# A nanobody against an SseB N-terminal domain-containing protein

The target was an SseB protein N-terminal domain-containing protein from Actinomycetes, and the sequence used may represent a single domain of it.

Target sequence: MTAAPDVQPAMDAYQAAQGDETYDNVLRLLVKADLLVVIDPDGDGNAPTHIRNGRGERVALAFTDSTRLVAFYEGRAVDVQQRPAADVLALVAKEYDVLIIDAQHPSSFATTPEWIRGVLDEAQ

Starting nanobody (VHH): EVQLVESGGGLVQAGGSLRLSCVASGITLNPYALAWYRQPPGNERDWVATIIVRKIDYADSVKGRFTVSRDNAKNTLYLQMNSLEPEDTATYYCWDLNMFIWGQGTLVTVSS

Folding the sequences together gives this model.
């Protein structure tokens, strides 16, 4: 299942020619797409699962398709939901320190609340 | 295969300087989500610095002495370490936040 089919080519293009323009293009397309999230079983049922890095930052995880999600979790049973990316981004901007999309995939993409607020403001 | 390789470690006198490098192979480094950590002998791995997009953050113990930079053309992350102290003795690792991979580390020894 591919939640963000237009975002994947943009993430590939960003990895091939990293710069502000290719980075911003990922964010612009992302805001119009859906994402797959794994829901934290200990949370309120709306929060994506997260990890904490070595400085204690909350790192949210989301995925553009089920193949990349399954590869990351390696067959562990997880509760997957498809959500509008704009809703995931808004939650990350309030509650998390980093969002990683397609973690451990060569075309993975990271963003932060500062960048997220910028793209959400431009979209409205 | 994706690998991160640190280099530039060695023995240096207190007050000296070193520049560490982290080079990726198998992928282009994501210049927007990288970190440096260090592991002092017999201790746990400690956070040193993170670069996410344009924001660079440093641990209090290294602020003003250490500087992170990157060279996208060379697919390389740098850690410039100045005014080194014996407490900076550690194996230094780079970390790719997106790929969840560590390098093998490079040892820095600061003698008094």
């Amino acid at each position: 299942m591919t939640a963000a089919p237009d975002v994947q080519p943009a993430m590939d293009a960003y990895q091939a020619a990293q710069g502000d323009e290719t980075y911003d293009n990922v964010l612009r397309l992302l805001v119009k797409a859906d994402l797959l999230v794994v829901i934290d079983p200990d949370g309120d049922g709306n929060a994506p699962t997260h990890i904490r890095n070595g400085r204690g930052e909350r790192v949210a995880l989301a995925f553009t398709d089920s193949t990349r999600l399954v590869a990351f979790y390696e067959g562990r049973a997880v509760d997957v939901q498809q959500r509008p990316a704009a809703d995931v981004l808004a939650l990350v901007a309030k509650e998390y320190d980093v969002l990683i999309i397609d973690a451990q995939h060569p075309s993975s993409f990271a963003t932060t609340p500062e960048w997220i607020r910028g793209v959400l403001d431009e979209a409205q | 295969e994706v690998q991160l390789v640190e280099s530039g470690g060695g023995l240096v006198q207190a007050g000296g300087s070193l520049r560490l490098s982290c080079v990726a192979s198998g992928i282009t480094l994501n210049p927007y989500a990288l970190a440096w950590y260090r592991q002092p002998p017999g201790n746990e791995r400690d956070w040193v610095a993170t670069i996410i997009v344009r924001k660079i953050d440093y641990a209090d113990s290294v602020k003003g002495r250490f500087t992170v930079s990157r060279d996208n053309a060379k697919n390389t992350l740098y850690l410039q370490m100045n005014s080194l102290e014996p407490e900076d003795t550690a194996t230094y690792y780079c970390w790719d936040l997106n790929m969840f991979i560590w390098g093998q580390g490079t040892l820095v020894t600061v003698s008094s």

The site on the target combined helices bearing Y14, D20, Y23 and W115, strands bearing V59, V98 and I100, and loops including the polar stretch from N53 to E57. Residues are numbered sequentially along each chain, without an antibody numbering scheme. All structures and outcomes here were computed, and none was measured. Each round altered the working design, the best so far, beginning with a nanobody that had no reliable modelled pose.

## 1. Y32L + D57L

Y32L + D57L left predicted binding about the same and was not kept. Leucines replaced an aromatic residue in CDR1 and an acid in CDR2, but neither design docked convincingly, so no contacts could be compared.

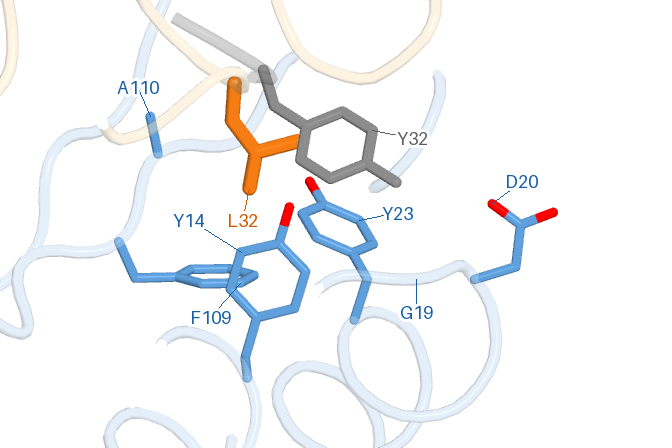
Y32L near target Y14, D20, Y23 and F109, with the old side chain gray, the new one orange and target residues blue, as in all close-ups. Dashes in these pictures mark polar contacts in a single prediction; some don't hold up in repeat predictions, and the text doesn't count them.

## 2. R54I

R54I ranked lower and was dropped. It exchanged a positive charge in CDR2 for a branched hydrocarbon, though without a dependable pose the cost could not be traced to a contact.

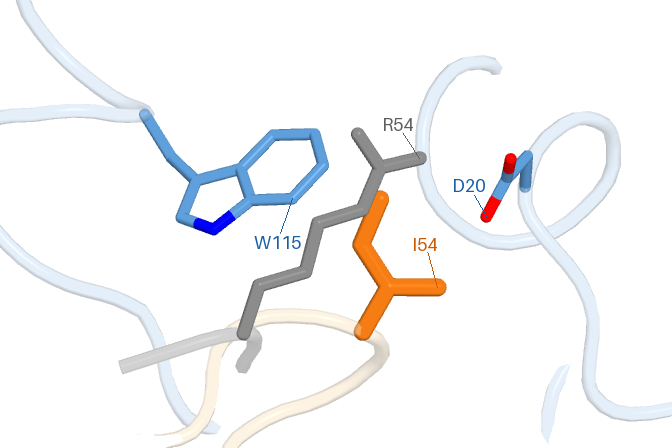
R54I with target D20 and W115.

## 3. F100G

F100G underperformed in silico and was set aside. Glycine removed an aromatic side chain from CDR3 and probably loosened the backbone, but the binder's placement remained uncertain.

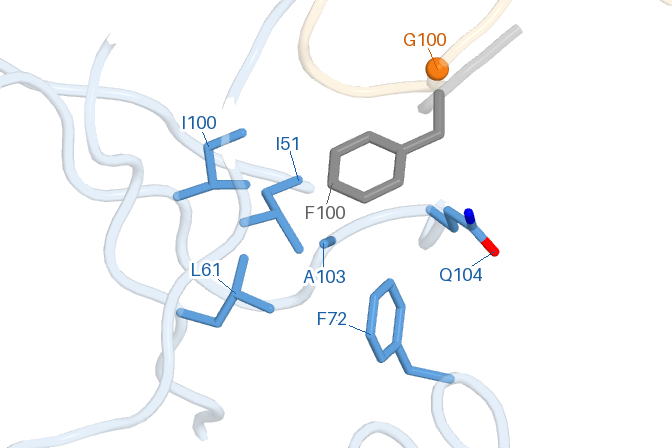
F100G with target I51, L61, F72 and I100.

## 4. F100L

F100L ranked level with the starting design, which stayed in place. There was still no credible pose, but the contrast with glycine suggested that hydrophobic bulk mattered more at this CDR3 position than the ring itself.

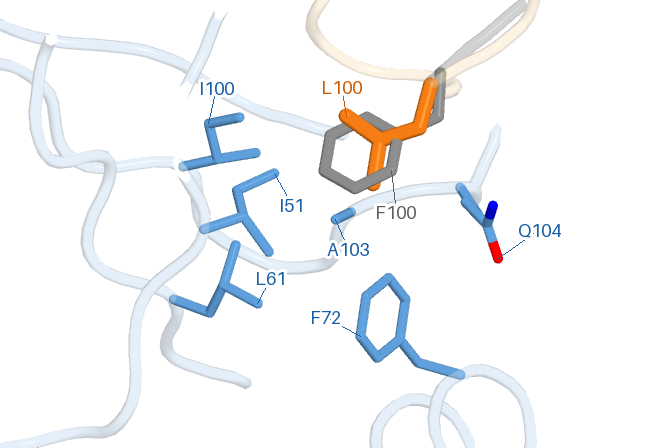
F100L with target I51, L61, F72 and I100.

## 5. P31N + M99S

With P31N + M99S, predicted binding was weaker, and the pair was discarded. Both changes introduced small polar residues, in CDR1 and CDR3 respectively. No settled pose emerged to explain the decline.

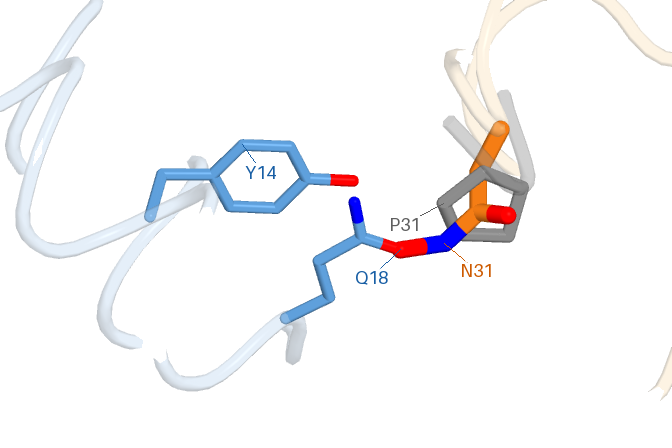
P31N with target Y14 and Q18.

## 6. L97Y

L97Y ranked far higher and became the working design. A well-defined pose appeared, in which this CDR3 tyrosine hydrogen-bonded to target E57 and lay against target E57, V98 and I100. Tyrosine plausibly suited a spot where hydrophobic surface bordered an acid: its ring could cover the former while its hydroxyl reached the latter, something leucine could not do.

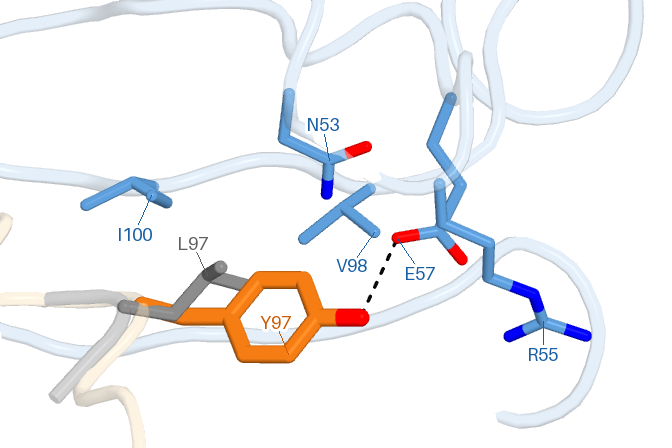
L97Y with target E57, V98 and I100.

## 7. K55Y + Y97H

K55Y + Y97H underperformed by a wide margin and was rejected. Binder K55, in CDR2, had only grazed target E114, whereas binder Y97 had both bonded to target E57 and covered hydrophobic surface. The defined pose vanished. The shorter, more polar histidine was the likelier cause, although the changes were not separated.

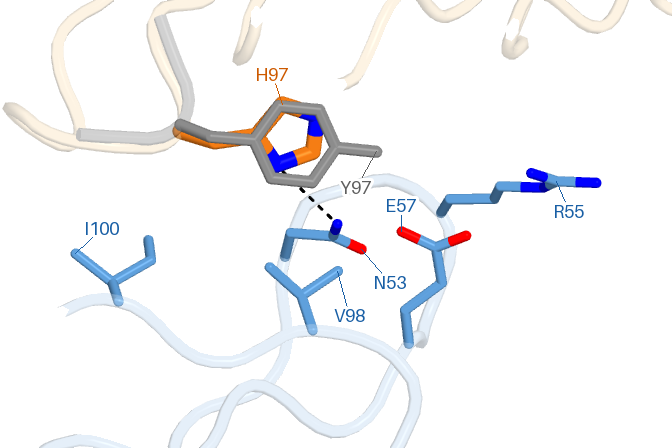
Y97H with target E57, V98 and I100.

## 8. T50Y + D57Q

Predicted binding was much weaker with T50Y + D57Q, so neither change was kept. In CDR2, T50 had only brushed target R55, and its tyrosine replacement gained packing and a hydrogen bond with target E57. Binder D57, however, had formed a salt bridge with target R55, while glutamine found no stable partner.

Binder Y97 also lost its bond to target E57 and its packing on target V98, and framework Y37 lost a bond to the target R55 backbone. The new tyrosine may have competed with Y97 for the same acid, but the lost charge could equally have been responsible.

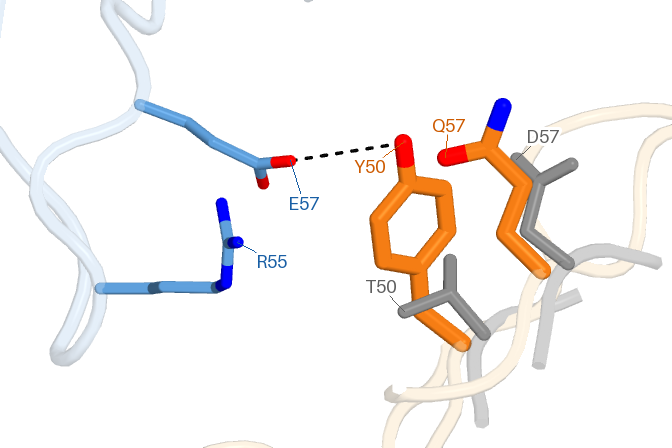
T50Y + D57Q with target R55 and E57.

## 9. I52L + V53L

I52L + V53L ranked lower and went no further. In CDR2, position 52 still rested on target V98 and T112, and position 53 on target Y23 and W115. The unchanged partners did not explain the result, though leucine's different shape may have fitted less well.

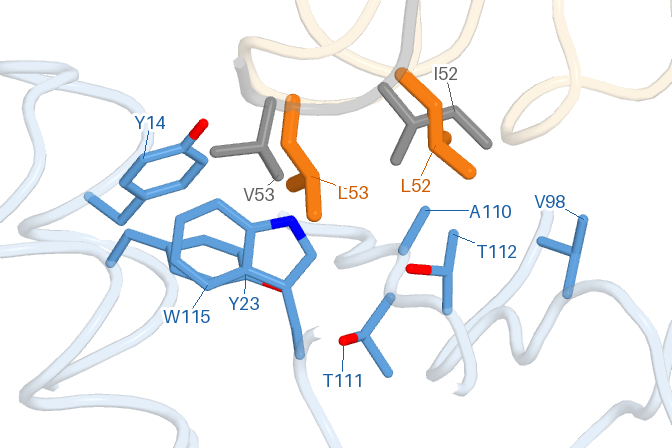
I52L + V53L with target Y23, V98, T112 and W115.

## 10. R54I + Y97W

R54I + Y97W ranked far lower and was abandoned. Binder R54 had packed on target D20 and W115 and formed a salt bridge with D20, which isoleucine could not replace. Tryptophan was larger than binder Y97 and lacked its hydroxyl for target E57. The pose became unreliable, and either change could have contributed.

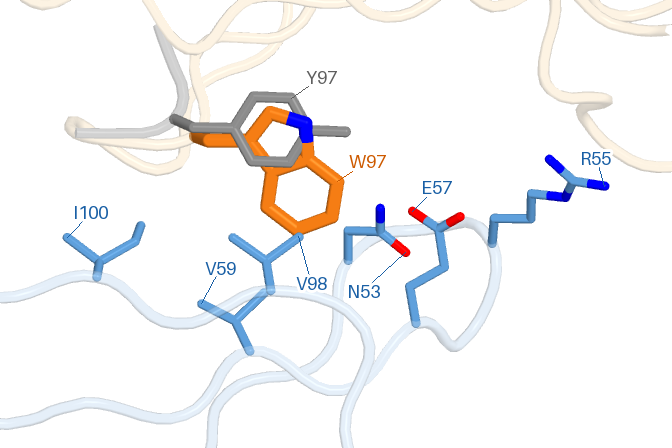
Y97W with target E57, V59, V98 and I100.

## 11. D57N + Y97V

D57N + Y97V gave much weaker predicted binding and was not adopted. Asparagine removed the charge that had paired with target R55, while valine lacked the reach and hydroxyl that had engaged target E57. The binder again lost its defined placement, with no way to divide the cost between the changes.

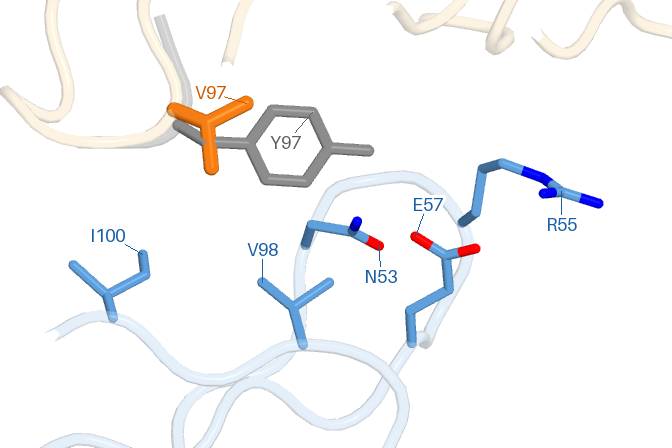
Y97V with target E57, V98 and I100.

## 12. T28N

T28N outperformed the working design in silico and replaced it. This CDR1 position stayed at the margin, trading a glancing contact with target Q15 for one with Q18, but the pose shifted.

Binder P31 now packed on target Q15, and binder Y32 left target Y14 and bonded to the target P106 backbone. Binder Y37 gave up target G54 and the R55 backbone to pack on N53. The benefit seemed indirect, since the asparagine itself did little at the interface.

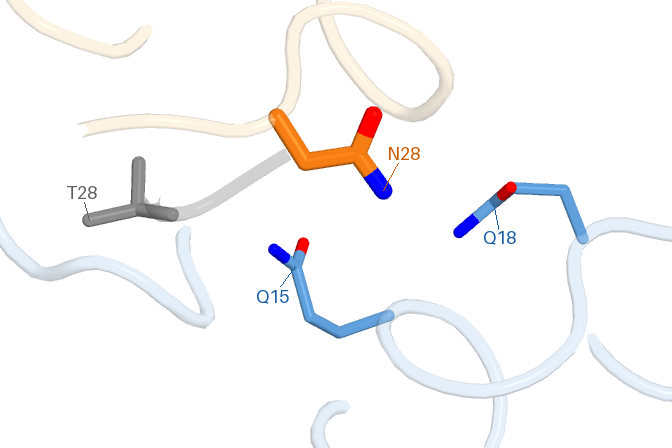
T28N with target Q15 and Q18, the old binder laid onto the new pose.

## 13. P31A + V53H

Predicted binding was stronger with P31A + V53H, and both changes were carried forward. Alanine kept proline's contacts with target Y14, Q15 and Q18. Histidine kept valine's packing on target Y23 and W115, extended it to Y14 and G19, and added hydrogen bonds to Y14 and D20. A polar ring seemed well matched to this aromatic patch with an acid at its edge, although this round could not assign the credit.

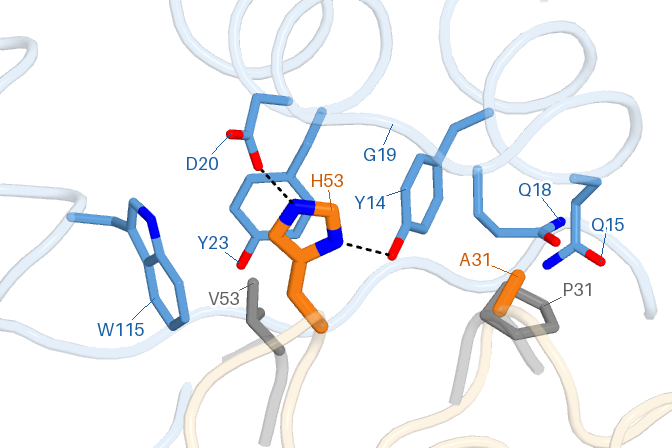
P31A + V53H with target Y14, Q15, Q18, G19, D20, Y23 and W115.

## 14. N30G + K55H

N30G + K55H ranked higher and became the working design. In CDR1, asparagine's packing on target Q18 gave way to a hydrogen bond from the glycine backbone. In CDR2, K55 had by now packed on target E114 and W115 and formed a salt bridge with E114. Histidine retained that packing, hydrogen-bonded to E114 and also reached target T112.

Binder Y32 settled against target Y14 and Q18, switching its bond from the target P106 backbone to that of S108, while binder A31 left target Q15 and Q18. Either a more flexible CDR1 or the broader histidine contact might have accounted for the gain.

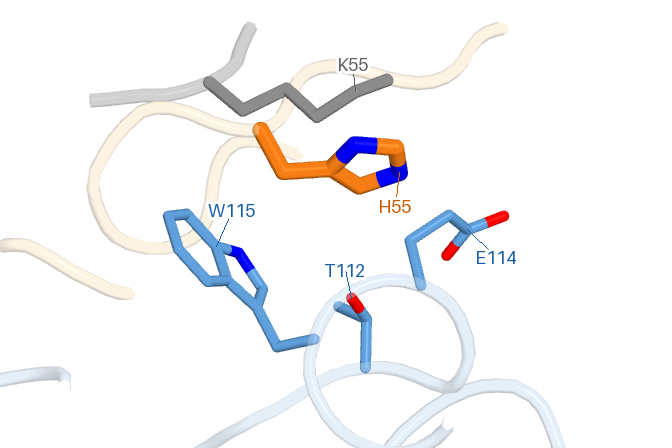
K55H with target T112, E114 and W115.

## 15. T50N

T50N made no appreciable difference to predicted binding, so threonine stayed. T50 now hydrogen-bonded to target E57, and asparagine, also small and polar, did likewise. In CDR1, G30 and Y32 lost contacts with target Q18 while A31 regained its own, apparently at little net cost.

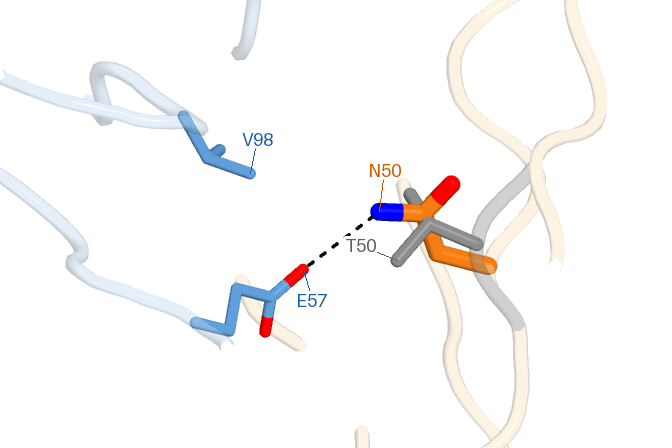
T50N with target E57 and V98.

## 16. I52N

I52N underperformed in silico and was dropped. Isoleucine had packed against target V98, A110, T111 and T112. Asparagine kept only T112 and gained a hydrogen bond to target Y23, which probably did not repay the lost nonpolar contact. CDR1 rearranged much as in the neutral round 15, making that movement a less likely explanation.

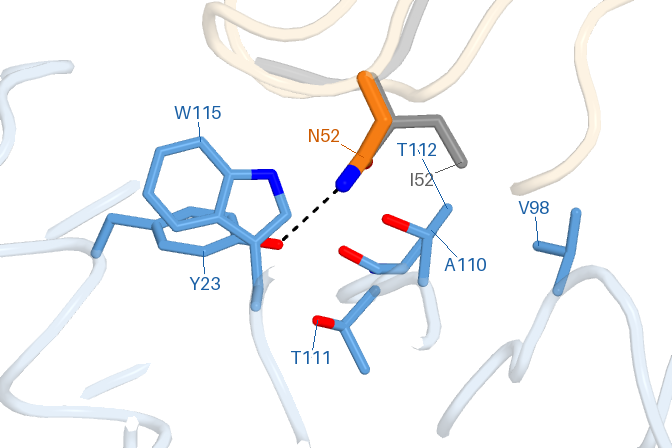
I52N with target Y23, V98, A110, T111 and T112.

## 17. H53V

With H53V, predicted binding was far weaker, and histidine was retained. Valine still touched target Y23 and W115 but lost the hydrogen bonds to Y14 and D20 and the packing on Y14 and G19. Binder Y32 also slipped off target Y14 and Q18. This reversal isolated position 53 and supported histidine as a major contributor to the gain in round 13.

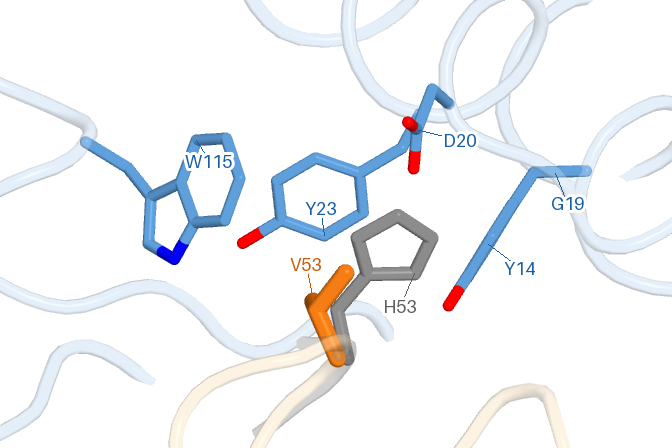
H53V with target Y14, G19, D20, Y23 and W115.

## 18. Y97K

Y97K ranked lower and was not kept. Lysine formed a salt bridge with target E57 and still lay against target V98 and I100, but lost tyrosine's packing on E57 and V59. CDR1 contacts shifted again. A complementary charge apparently could not replace the broad, rigid surface of the ring.

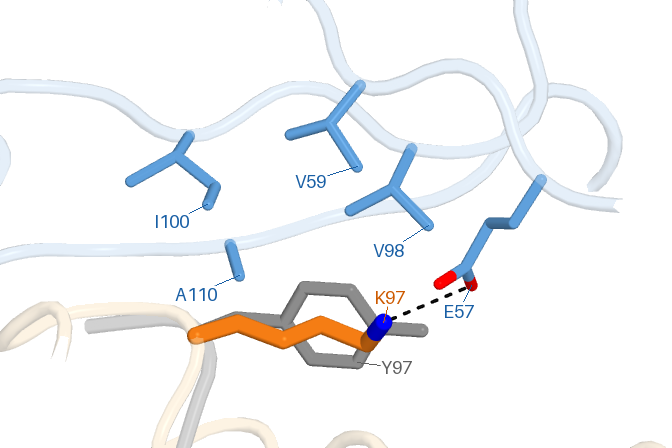
Y97K with target E57, V59, V98 and I100.

## The final design and what the target favors

The best design came from round 14. It carried T28N, N30G, P31A, V53H, K55H and L97Y, ranked far above the start and had a confidently modelled interface.

Final nanobody: EVQLVESGGGLVQAGGSLRLSCVASGINLGAYALAWYRQPPGNERDWVATIIHRHIDYADSVKGRFTVSRDNAKNTLYLQMNSLEPEDTATYYCWDYNMFIWGQGTLVTVSS

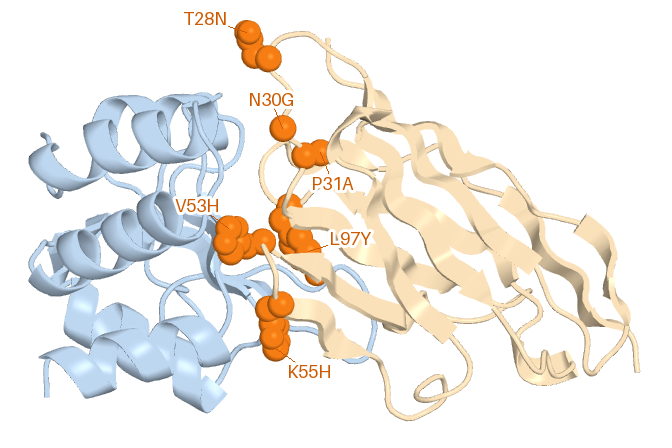
The final complex, with the target pale blue, the binder pale orange and side chains that differ from the start as orange spheres.

The predictions favored rings that could both pack and hydrogen-bond: tyrosine at binder position 97, against target E57, V59, V98 and I100, and histidine at binder position 53, among target Y14, D20, Y23 and W115. They also favored isoleucine at binder position 52 and accepted a small polar residue at 50. Support for binder G30 and H55 came only as a pair, and the benefit of N28 appeared indirect.

Elsewhere in the model, binder F100 sat against target I51, L61, F72 and I100, consistent with a need for hydrophobic bulk, and binder R54 paired with target D20. Framework E44 and D46 formed salt bridges with target R55, while framework Y37 and W47 hydrogen-bonded to target E57, although these framework positions were never varied.

The predictions argued against replacing binder Y97 or H53, making position 52 polar, reducing F100 to glycine or removing the charge of R54. More tentatively, they discouraged combining a bulky residue at binder position 50 with loss of the acid at 57. A new hydrogen bond or salt bridge was not enough where it came at the expense of established packing.